Side-chain replacements in an antibody Fv against UPF0251 protein PYRAB12660

The target is UPF0251 protein PYRAB12660 from Pyrococcus abyssi: MPFGWGRGRGRRRKRRMIGFLPQVRHFYPAIPPVSIRQPPIIMTYEEFEALRLVDYEGLTQEEAGKRMGVSRGTLWRALTSARKKVAQMLVEGRELIILPQGNEVVSDEE

The starting Fv, numbered sequentially along each chain, is: VH: QVQLVQSGAEVKKPGSSVKVSCKASGYTFGLYLIHWVRQAPGQGLEWIGVILPEEDITAYNQKFKGRATITADKSTSTAYMELSSLRSEDTAVYYCARSGLGGGEYYRGMDVWGQGTLVTVSS VL: QIQLTQSPSSLSASVGDRVTITCSASSSVKDLYWYQQKPGKAPKAWIYKASNLHSGVPSRFSGSGSGTDYTLTISSLQPEDFATYYCQQEDILRATFGGGTKVEIK

Computed backbone of the complex, before any changes:
């Protein structure tokens, strides 16, 4: 089928395995800029997990991709996006909120 | 001026579906949450779910999981709520409401509401 | 999921009375919101983050509380204040409403 089916919302093809829910999901500057007119920066659970596995746990991108059930390229895009969002938060003094998307599976440690 | 305008009243049979629209104007549509809230006759407010249109992020009240689907079309600044497998107890006024996202001065709860859409489910 | 219990479910009061409405959460909530609704109308945002009045809300209204216990107080009830008041909590994306408190003319 050459036709792409919508935006993929509500269709489940690939699960993102999220091994750790962030305990804190909302970061707000303690001394915010005088006028905060920009919206919060939104990080997905997938982006957070990529950042956690690679930059906190020290996995290679290939290892992290396998852990999450995604390709290395998908992992790389999530990680690159996550790193940029953290930098934006720091440089712009904006709040950051970590939110789920509908295709994420949060696994309990068993 | 920020405004939410909903589609008109609907009469439905049990087992069918309804799709209510909520057209937003006067603000950057994708950057605010759109909540869906219903109110049965003589009853209180019941939260159905929410969408953040820019990120296409949704959340639902577990009561409606599997029956409610919330979507948005950024090109028309319109949110939609579809409720399937309708029952008589789904008879209610359905509201859309905007809220900001975040902890600062931008979030002040559901600050703008649509006018409501009466959905009547009867045989 | 957090449940909000409003008390009383209804009350009758006279113009000039002091009215207090409570909202109790089943567990600690970060922020609590209040809405006013008149019959046949959509709710209006009234109080945000427990104690802040929305624009246009008369100063006779006040809100207080934290954790699990919140109040809305009307210091001197006016004719236009007869309505139903709802509390609402938000946990990032998810919202929950209380059952409402109907304030009626005595």
């Amino acid at each position: 089928m050459p036709f792409g089916w919508g935006r993929g919302r509500g269709r489940r093809r690939k699960r993102r395995m999220i091994g750790f829910l962030p305990q804190v999901r909302h970061f707000y500057p303690a001394i915010p800029p005088v006028s905060i007119r920009q919206p919060p920066i939104i990080m997905t659970y997938e982006e957070f997990e990529a950042l956690r596995l690679v930059d906190y746990e020290g996995l290679t991108q290939e290892e992290a991709g396998k852990r999450m059930g995604v390709s290395r390229g998908t992992l790389w895009r999530a990680l690159t996006s996550a790193r940029k969002k953290v930098a934006q938060m720091l440089v712009e003094g904006r709040e950051l909120i970590i939110l789920p998307q509908g295709n994420e599976v949060v696994s309990d440690e068993e | 001026q920020v405004q939410l305008v909903q589609s008109g009243a609907e009469v439905k049979k049990p087992g069918s579906s309804v799709k209510v629209s909520c057209k937003a104007s006067g603000y950057t549509f994708g950057l605010y949450l759109i909540h869906w809230v219903r109110q049965a006759p003589g009853q209180g407010l019941e939260w159905i779910g929410v969408i953040l249109p820019e990120e296409d992020i949704t959340a639902y009240n577990q009561k409606f999981k599997g029956r409610a689907t919330i979507t948005a079309d950024k090109s028309t600044s319109t949110a939609y709520m579809e409720l399937s497998s309708l029952r008589s107890e789904d008879t209610a006024v359905y509201y859309c409401a905007r809220s900001g996202l975040g902890g600062g001065e931008y979030y002040r709860g559901m600050d703008v509401w649509g006018q409501g859409t009466l959905v009547t489910v009867s045989s | 999921q957090i449940q909000l219990t409003q008390s009383p479910s209804s009350l009758s009061a006279s113009v000039g009375d002091r009215v207090t409405i409570t909202c109790s959460a089943s567990s600690s909530v970060k922020d609590l919101y209040w809405y006013q609704q008149k019959p046949g109308k959509a709710p209006k945002a009234w109080i945000y983050k427990a104690s802040n009045l929305h624009s246009g809300v008369p100063s006779r209204f006040s809100g207080s509380g934290s954790g699990t216990d919140y109040t809305l107080t009307i210091s001197s009830l006016q004719p236009e204040d007869f309505a139903t008041y709802y509390c609402q909590q938000e946990d990032i994306l998810r919202a929950t409403f209380g059952g409402g408190t109907k304030v009626e003319i005595k």

No experiment stands behind these structures or binding outcomes; all are computed predictions.

Consider first histidine in place of heavy-chain Ile57. It is predicted to hurt binding. In CDR-H2, the isoleucine rests against target Leu99, Pro100 and Gln101, whereas the histidine cannot be placed reliably. A polar ring may suit this largely nonpolar patch poorly. The starting design remains the parent sequence, the best so far and the basis for the next step.

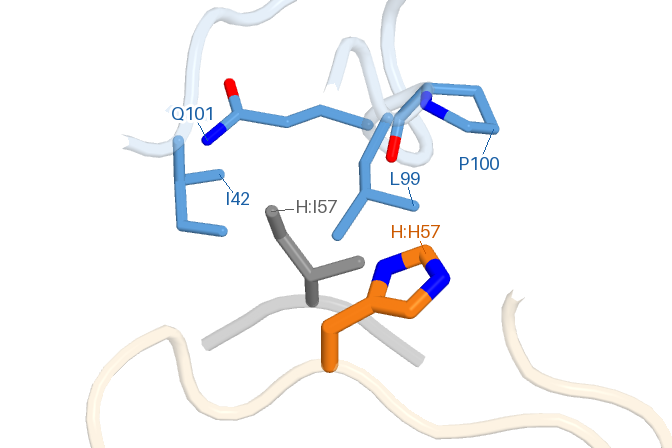
Histidine (orange) in place of heavy-chain Ile57 (gray), with target Ile42, Leu99, Pro100 and Gln101 in blue. The close-ups each come from a single predicted structure, whose polar contacts are dashed; a bond that most other predictions lack is treated as absent in the text.

The next step puts tyrosine in place of heavy-chain Glu55 and arginine in place of heavy-chain Gly103. The computed verdict is stabilizing for binding. The tyrosine keeps the glutamate's contact with target Ile42 and adds a hydrogen bond from its backbone to target Gln101. In CDR-H3, the arginine preserves the glycine's backbone bond to target Glu95 and reaches target His26 and Tyr28, while light-chain Ile92 loosens from target Leu99. Covering more surface plausibly helps, though the credit cannot be divided. Both replacements enter the parent sequence.

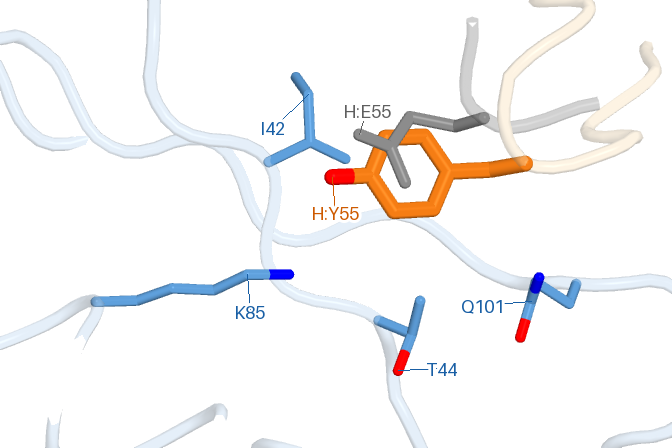
Tyrosine in place of heavy-chain Glu55, with target Ile42, Thr44, Lys85 and Gln101.

For the binder carrying methionine in place of heavy-chain Leu52 and asparagine in place of heavy-chain Tyr106, modelled association is disfavored relative to the parent sequence. The methionine meets target Ile42, as the leucine does. The tyrosine only grazes target Ile36, while the asparagine hydrogen-bonds to that residue's backbone and to target Arg37. Heavy-chain Tyr55 also gains hydrogen bonds, but heavy-chain Leu101 leaves target Pro40. New polar bonds must compete with water and may not repay the lost packing. Neither replacement is kept.

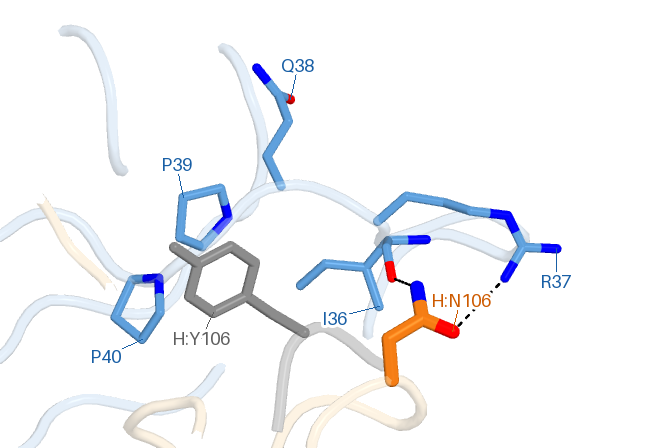
Asparagine in place of heavy-chain Tyr106, beside the target loop from Ile36 to Pro40.

Incorporating arginine in place of heavy-chain Gly104 and serine in place of heavy-chain Tyr106 is expected to reduce affinity. The arginine retains the backbone bond to target Glu95 and lies along target Arg37, Gln38 and Pro39, bonding to that loop's backbone. The serine touches target Arg37. However, heavy-chain Tyr55, heavy-chain Arg103 and light-chain Leu93 lose their contacts with target Gln101, His26 and Leu99, respectively. These losses may outweigh the gains, and the pair is dropped.

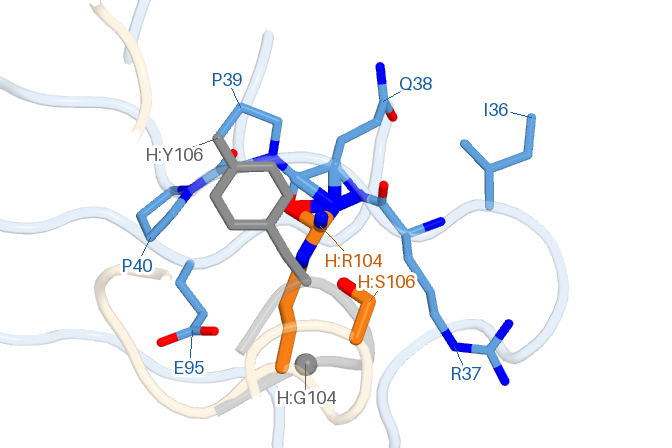
Arginine and serine in place of heavy-chain Gly104 and Tyr106, with target Ile36 through Pro40 and Glu95.

For the variant with valine in place of heavy-chain Tyr106, predicted binding persists essentially unchanged. A glancing contact with target Ile36 gives way to an equally faint one with target Arg37, suggesting that the tyrosine contributes little. Elsewhere, heavy-chain Thr58 and Tyr60 meet target Met1, and heavy-chain Leu101 slips off target Pro40, so that loss need not be decisive. The parent sequence stands.

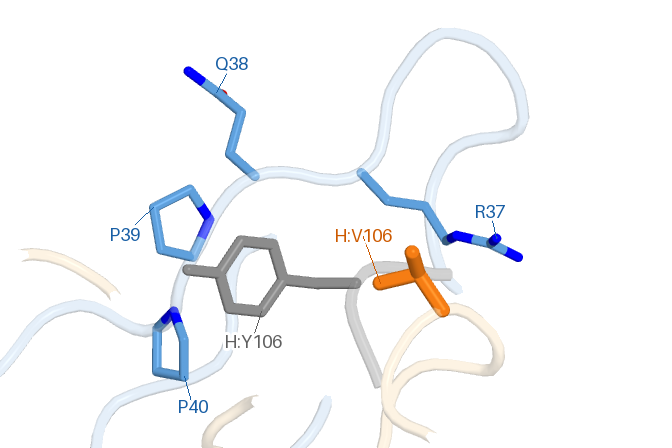
Valine in place of heavy-chain Tyr106, with target Arg37 through Pro40.

With histidine in place of heavy-chain Gly102, computed affinity falls sharply. The glycine lies just within reach of target His26, Pro40, Glu95 and Ile97, and the histidine variant yields no dependable bound arrangement. Probably there is no room for a ring here, or CDR-H3 needs a backbone shape that glycine adopts most easily. The glycine stays.

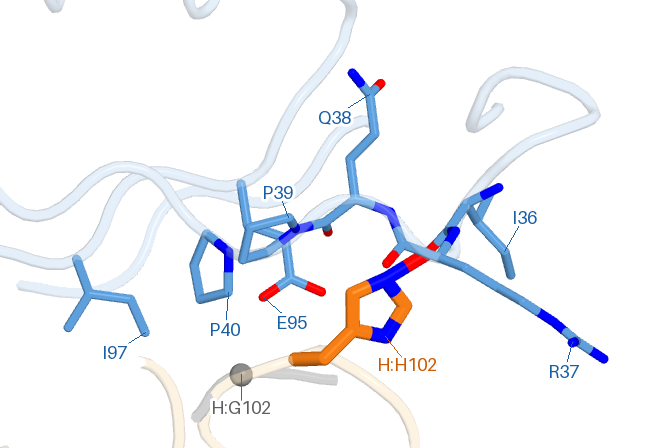
Histidine in place of heavy-chain Gly102, with target Ile36 through Pro40, Glu95 and Ile97.

Now take phenylalanine in place of heavy-chain Tyr106. It helps predicted binding slightly. Where the tyrosine merely brushes target Ile36, the phenylalanine settles against target Gln38, Pro39 and Pro40. Proline rings are good partners for aromatic side chains, and removing the hydroxyl may let this ring approach them without burying a polar group. The replacement is carried forward.

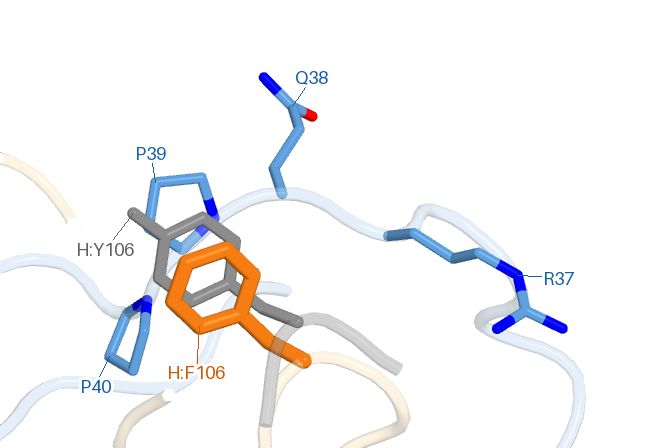
Phenylalanine in place of heavy-chain Tyr106, with target Arg37, Gln38, Pro39 and Pro40.

Another step combines alanine in place of heavy-chain Gly30 with tyrosine in place of heavy-chain Gly104. The modelled verdict is neutral for binding. Position 30, in CDR-H1, makes no lasting target contact in either form. The tyrosine trades the glycine's backbone bond to target Glu95 for packing against target Tyr28, Pro29, Pro32 and Glu95 and a bond to the Pro29 backbone. Heavy-chain Arg103 loses target His26. The broader contact brings no evident net benefit, and the pair is not adopted.

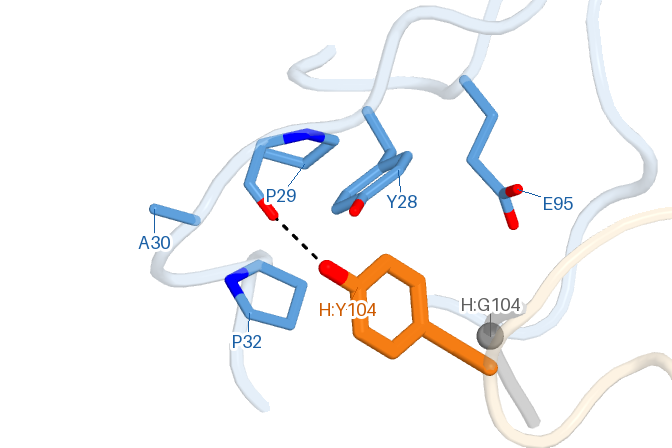
Tyrosine in place of heavy-chain Gly104, with target Tyr28, Pro29, Ala30, Pro32 and Glu95.

For the binder carrying tyrosine in place of heavy-chain Gly104 and leucine in place of heavy-chain Met110, predicted association is favored over the parent sequence. The tyrosine again bonds to the backbone of target Pro29, now lying against target Tyr28, Pro32, Ile36 and Glu95. Heavy-chain Leu31 and Arg103 lose target Pro39 and His26, respectively. Neither methionine nor leucine at position 110 steadily touches the target, but since the same tyrosine brings no gain alongside heavy-chain Ala30, the leucine may act indirectly at the base of CDR-H3. Both replacements join the parent sequence.

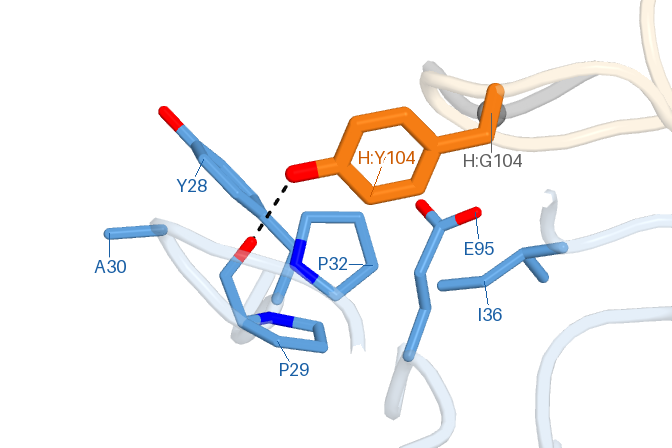
Tyrosine in place of heavy-chain Gly104, with target Tyr28, Pro29, Pro32, Ile36 and Glu95.

Incorporating glutamate in place of heavy-chain Tyr55 and phenylalanine in place of heavy-chain Arg103 is predicted to reduce affinity. Both positions keep their partners, target Ile42 and Gln101 for the first and target Tyr28 and Glu95 for the second. Yet heavy-chain Leu101 loses target Pro40, and heavy-chain Tyr104 and Glu105 lose target Ile36, even as Tyr104 finds other contacts. A shift of CDR-H3 may be responsible, though either replacement could cause it. The parent sequence is retained.

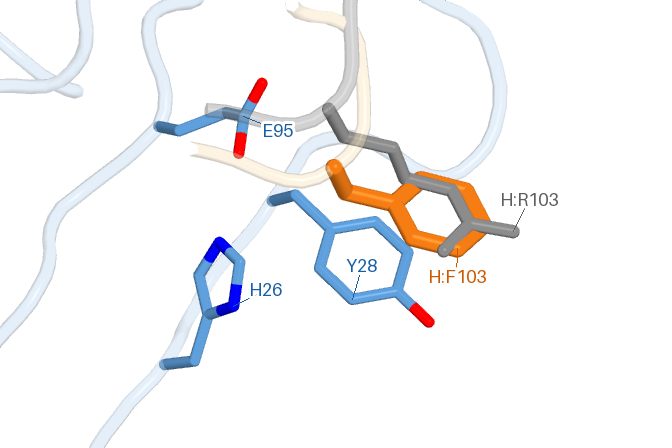
Phenylalanine in place of heavy-chain Arg103, with target His26, Tyr28 and Glu95.

For the variant with leucine in place of heavy-chain Arg103 and serine in place of heavy-chain Tyr104, binding is expected to deteriorate. The leucine keeps the arginine's contacts and adds target His26. The serine hydrogen-bonds to target Glu95 but gives up the tyrosine's packing, and the main-chain bond between heavy-chain Glu105 and target Ile36 disappears. Removing a positive charge near target Glu95 may also carry a cost. Neither replacement goes forward.

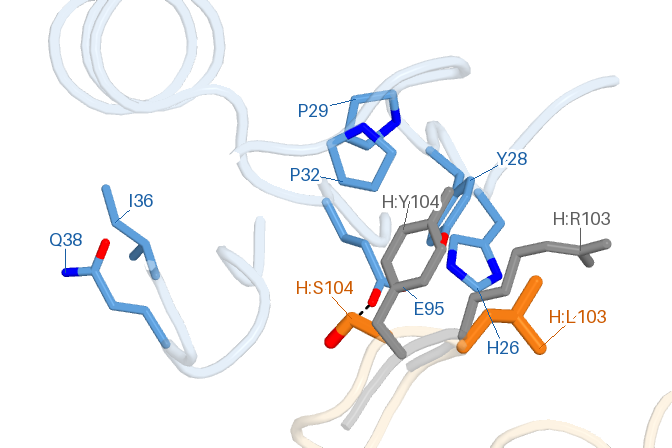
Leucine and serine in place of heavy-chain Arg103 and Tyr104, with target His26, Tyr28, Pro32, Ile36 and Glu95.

With leucine in place of heavy-chain Ile57, modelled affinity falls steeply. Both isomers touch target Leu99 and Gln101, so the local contacts do not explain the drop. Farther off, heavy-chain Tyr55 loses its bond to target Gln101, and heavy-chain Tyr104 and Glu105 part from target Ile36. Together with the histidine result, this suggests that nonpolar character is not enough and that isoleucine's shape, branched close to the backbone, matters. The isoleucine stays.

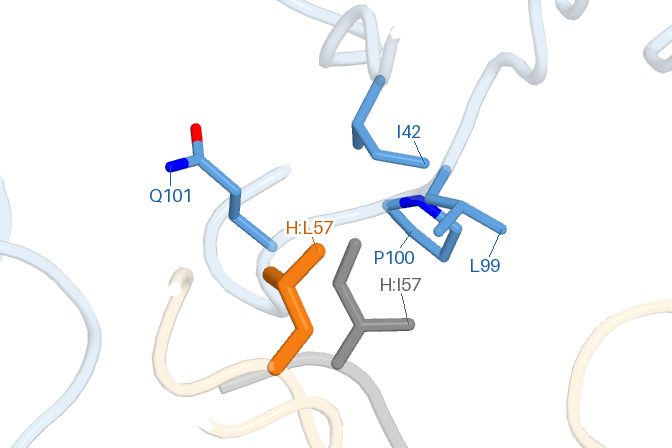
Leucine in place of heavy-chain Ile57, with target Ile42, Leu99, Pro100 and Gln101.

Turn to phenylalanine in place of heavy-chain Leu52 and methionine in place of heavy-chain Arg103. The pair hurts predicted binding. Both keep the old contacts, the phenylalanine adding target Leu99 and the methionine adding packing against target His26 and Glu95. Meanwhile, heavy-chain Tyr55, Leu101 and Glu105 lose their links to target Gln101, Pro40 and Ile36, respectively. Extra bulk at position 52 or the missing charge at 103 could unsettle the fit. The parent sequence is unchanged.

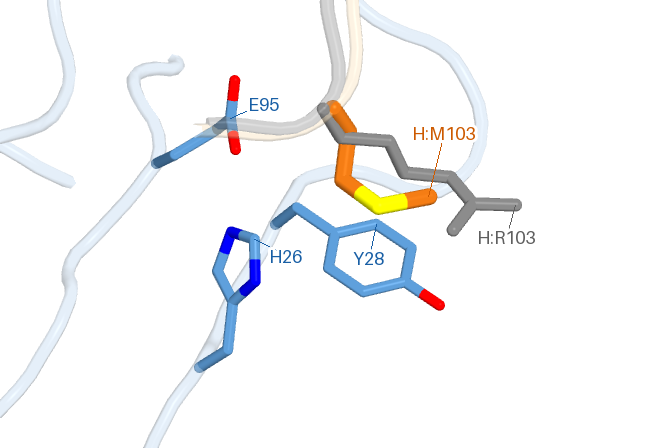
Methionine in place of heavy-chain Arg103, with target His26, Tyr28 and Glu95.

The following step puts glycine in place of heavy-chain Tyr104. The computed verdict is neutral for binding. The ring's contacts vanish, as does the bond from heavy-chain Glu105 to target Ile36, while the glycine's backbone bonds to target Glu95 and heavy-chain Asp73 forms a salt bridge with target Arg9. The tyrosine thus appears dispensable, which points toward heavy-chain Leu110, still present here, as a source of their joint gain. With no advantage in reverting, the parent sequence keeps the tyrosine.

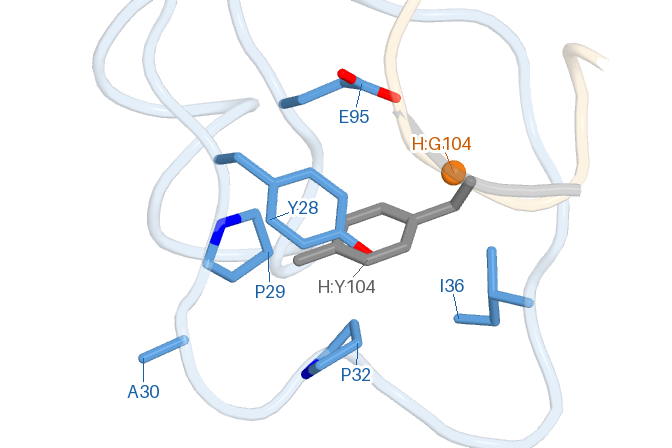
Glycine in place of heavy-chain Tyr104, with target Tyr28, Pro29, Pro32, Ile36 and Glu95.

For the binder carrying serine in place of heavy-chain Tyr104 and tyrosine in place of heavy-chain Phe106, predicted association is weaker than for the parent sequence. The serine offers only a backbone bond to target Glu95. The ring at 106 moves from target Gln38, Pro39 and Pro40 to target Ile36 and Arg37, and heavy-chain Leu101 also leaves Pro40. Uncovering the prolines may cost more than a new salt bridge from heavy-chain Glu105 to target Arg37 returns, although the serine could share the blame. The pair is set aside.

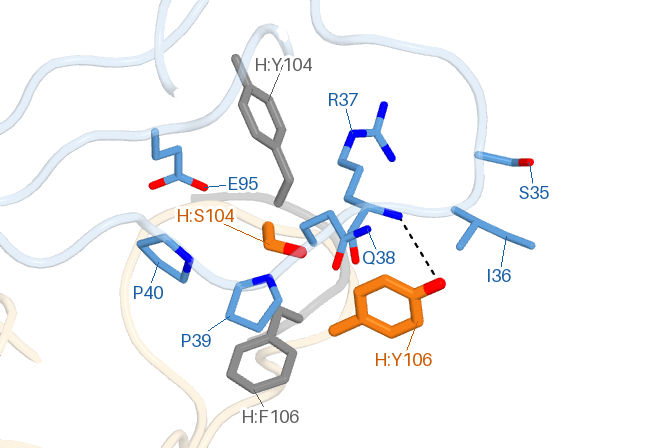
Serine and tyrosine in place of heavy-chain Tyr104 and Phe106, with target Ser35 through Pro40 and Glu95.

Incorporating tyrosine in place of heavy-chain Arg103 and valine in place of light-chain Ile92 is expected to lower affinity. The tyrosine reproduces the arginine's contacts with target Tyr28 and Glu95. In CDR-L3, the isoleucine skims target His26, Ile97 and Leu99, and the valine skims target Arg25 and Leu99. Heavy-chain Asp56 gains a salt bridge to target Arg13, but CDR-H3 again loses contacts with target Ile36 and Pro40, which may account for the decline. Neither replacement is retained.

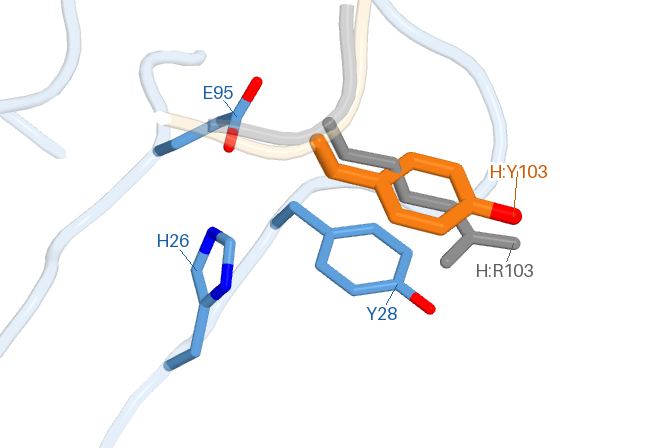
Tyrosine in place of heavy-chain Arg103, with target His26, Tyr28 and Glu95.

For the variant with threonine in place of light-chain Ala50, predicted binding improves. Neither residue at this CDR-L2 position makes a persistent target contact, but heavy-chain Arg103 gains a hydrogen bond to target Tyr28. The larger threonine may help position CDR-H3, although the contacts do not show how. It enters the parent sequence.

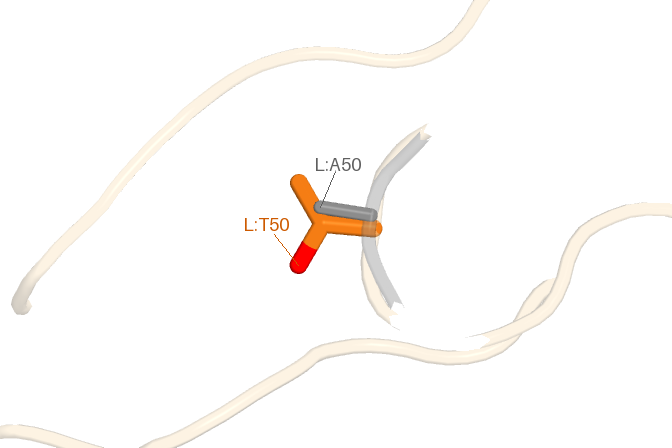
Threonine in place of light-chain Ala50, with no target residue near enough to be shown.

The best design overall carries heavy-chain Tyr55, Arg103, Tyr104, Phe106 and Leu110 with light-chain Thr50. It is predicted to bind far better than the starting design, and its interface is modelled with moderate confidence. Its sequence is: VH: QVQLVQSGAEVKKPGSSVKVSCKASGYTFGLYLIHWVRQAPGQGLEWIGVILPEYDITAYNQKFKGRATITADKSTSTAYMELSSLRSEDTAVYYCARSGLGRYEFYRGLDVWGQGTLVTVSS VL: QIQLTQSPSSLSASVGDRVTITCSASSSVKDLYWYQQKPGKAPKAWIYKTSNLHSGVPSRFSGSGSGTDYTLTISSLQPEDFATYYCQQEDILRATFGGGTKVEIK

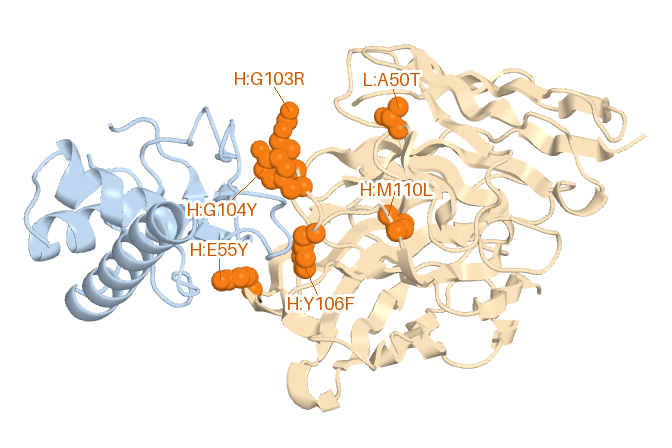
The final complex, with the target in pale blue, the binder in pale orange and side chains that differ from the start as orange spheres.

The predictions favor a binder that covers the target's nonpolar strand residues with closely fitting side chains: heavy-chain Leu52 and Tyr55 on target Ile42, heavy-chain Ile57 and light-chain Leu93 on target Leu99, and heavy-chain Leu101 on target Ile97 and the loop residue Pro40. In heavy-chain CDR-H3, they favor glycine at 102, arginine at 103 beside target Tyr28 and Glu95, and, slightly, phenylalanine at 106 against target Pro39 and Pro40. The case for arginine is consistent but rests on paired replacements. Heavy-chain position 104 accepts tyrosine or glycine, while heavy-chain Leu110 and light-chain Thr50 seem to help from outside the interface.

The predictions weigh most strongly against histidine at heavy-chain 102 and against changing heavy-chain Ile57, even to leucine. They also discourage trading established packing for extra hydrogen bonds or salt bridges, so each new contact is best judged by what the rest of the interface gives up to make it.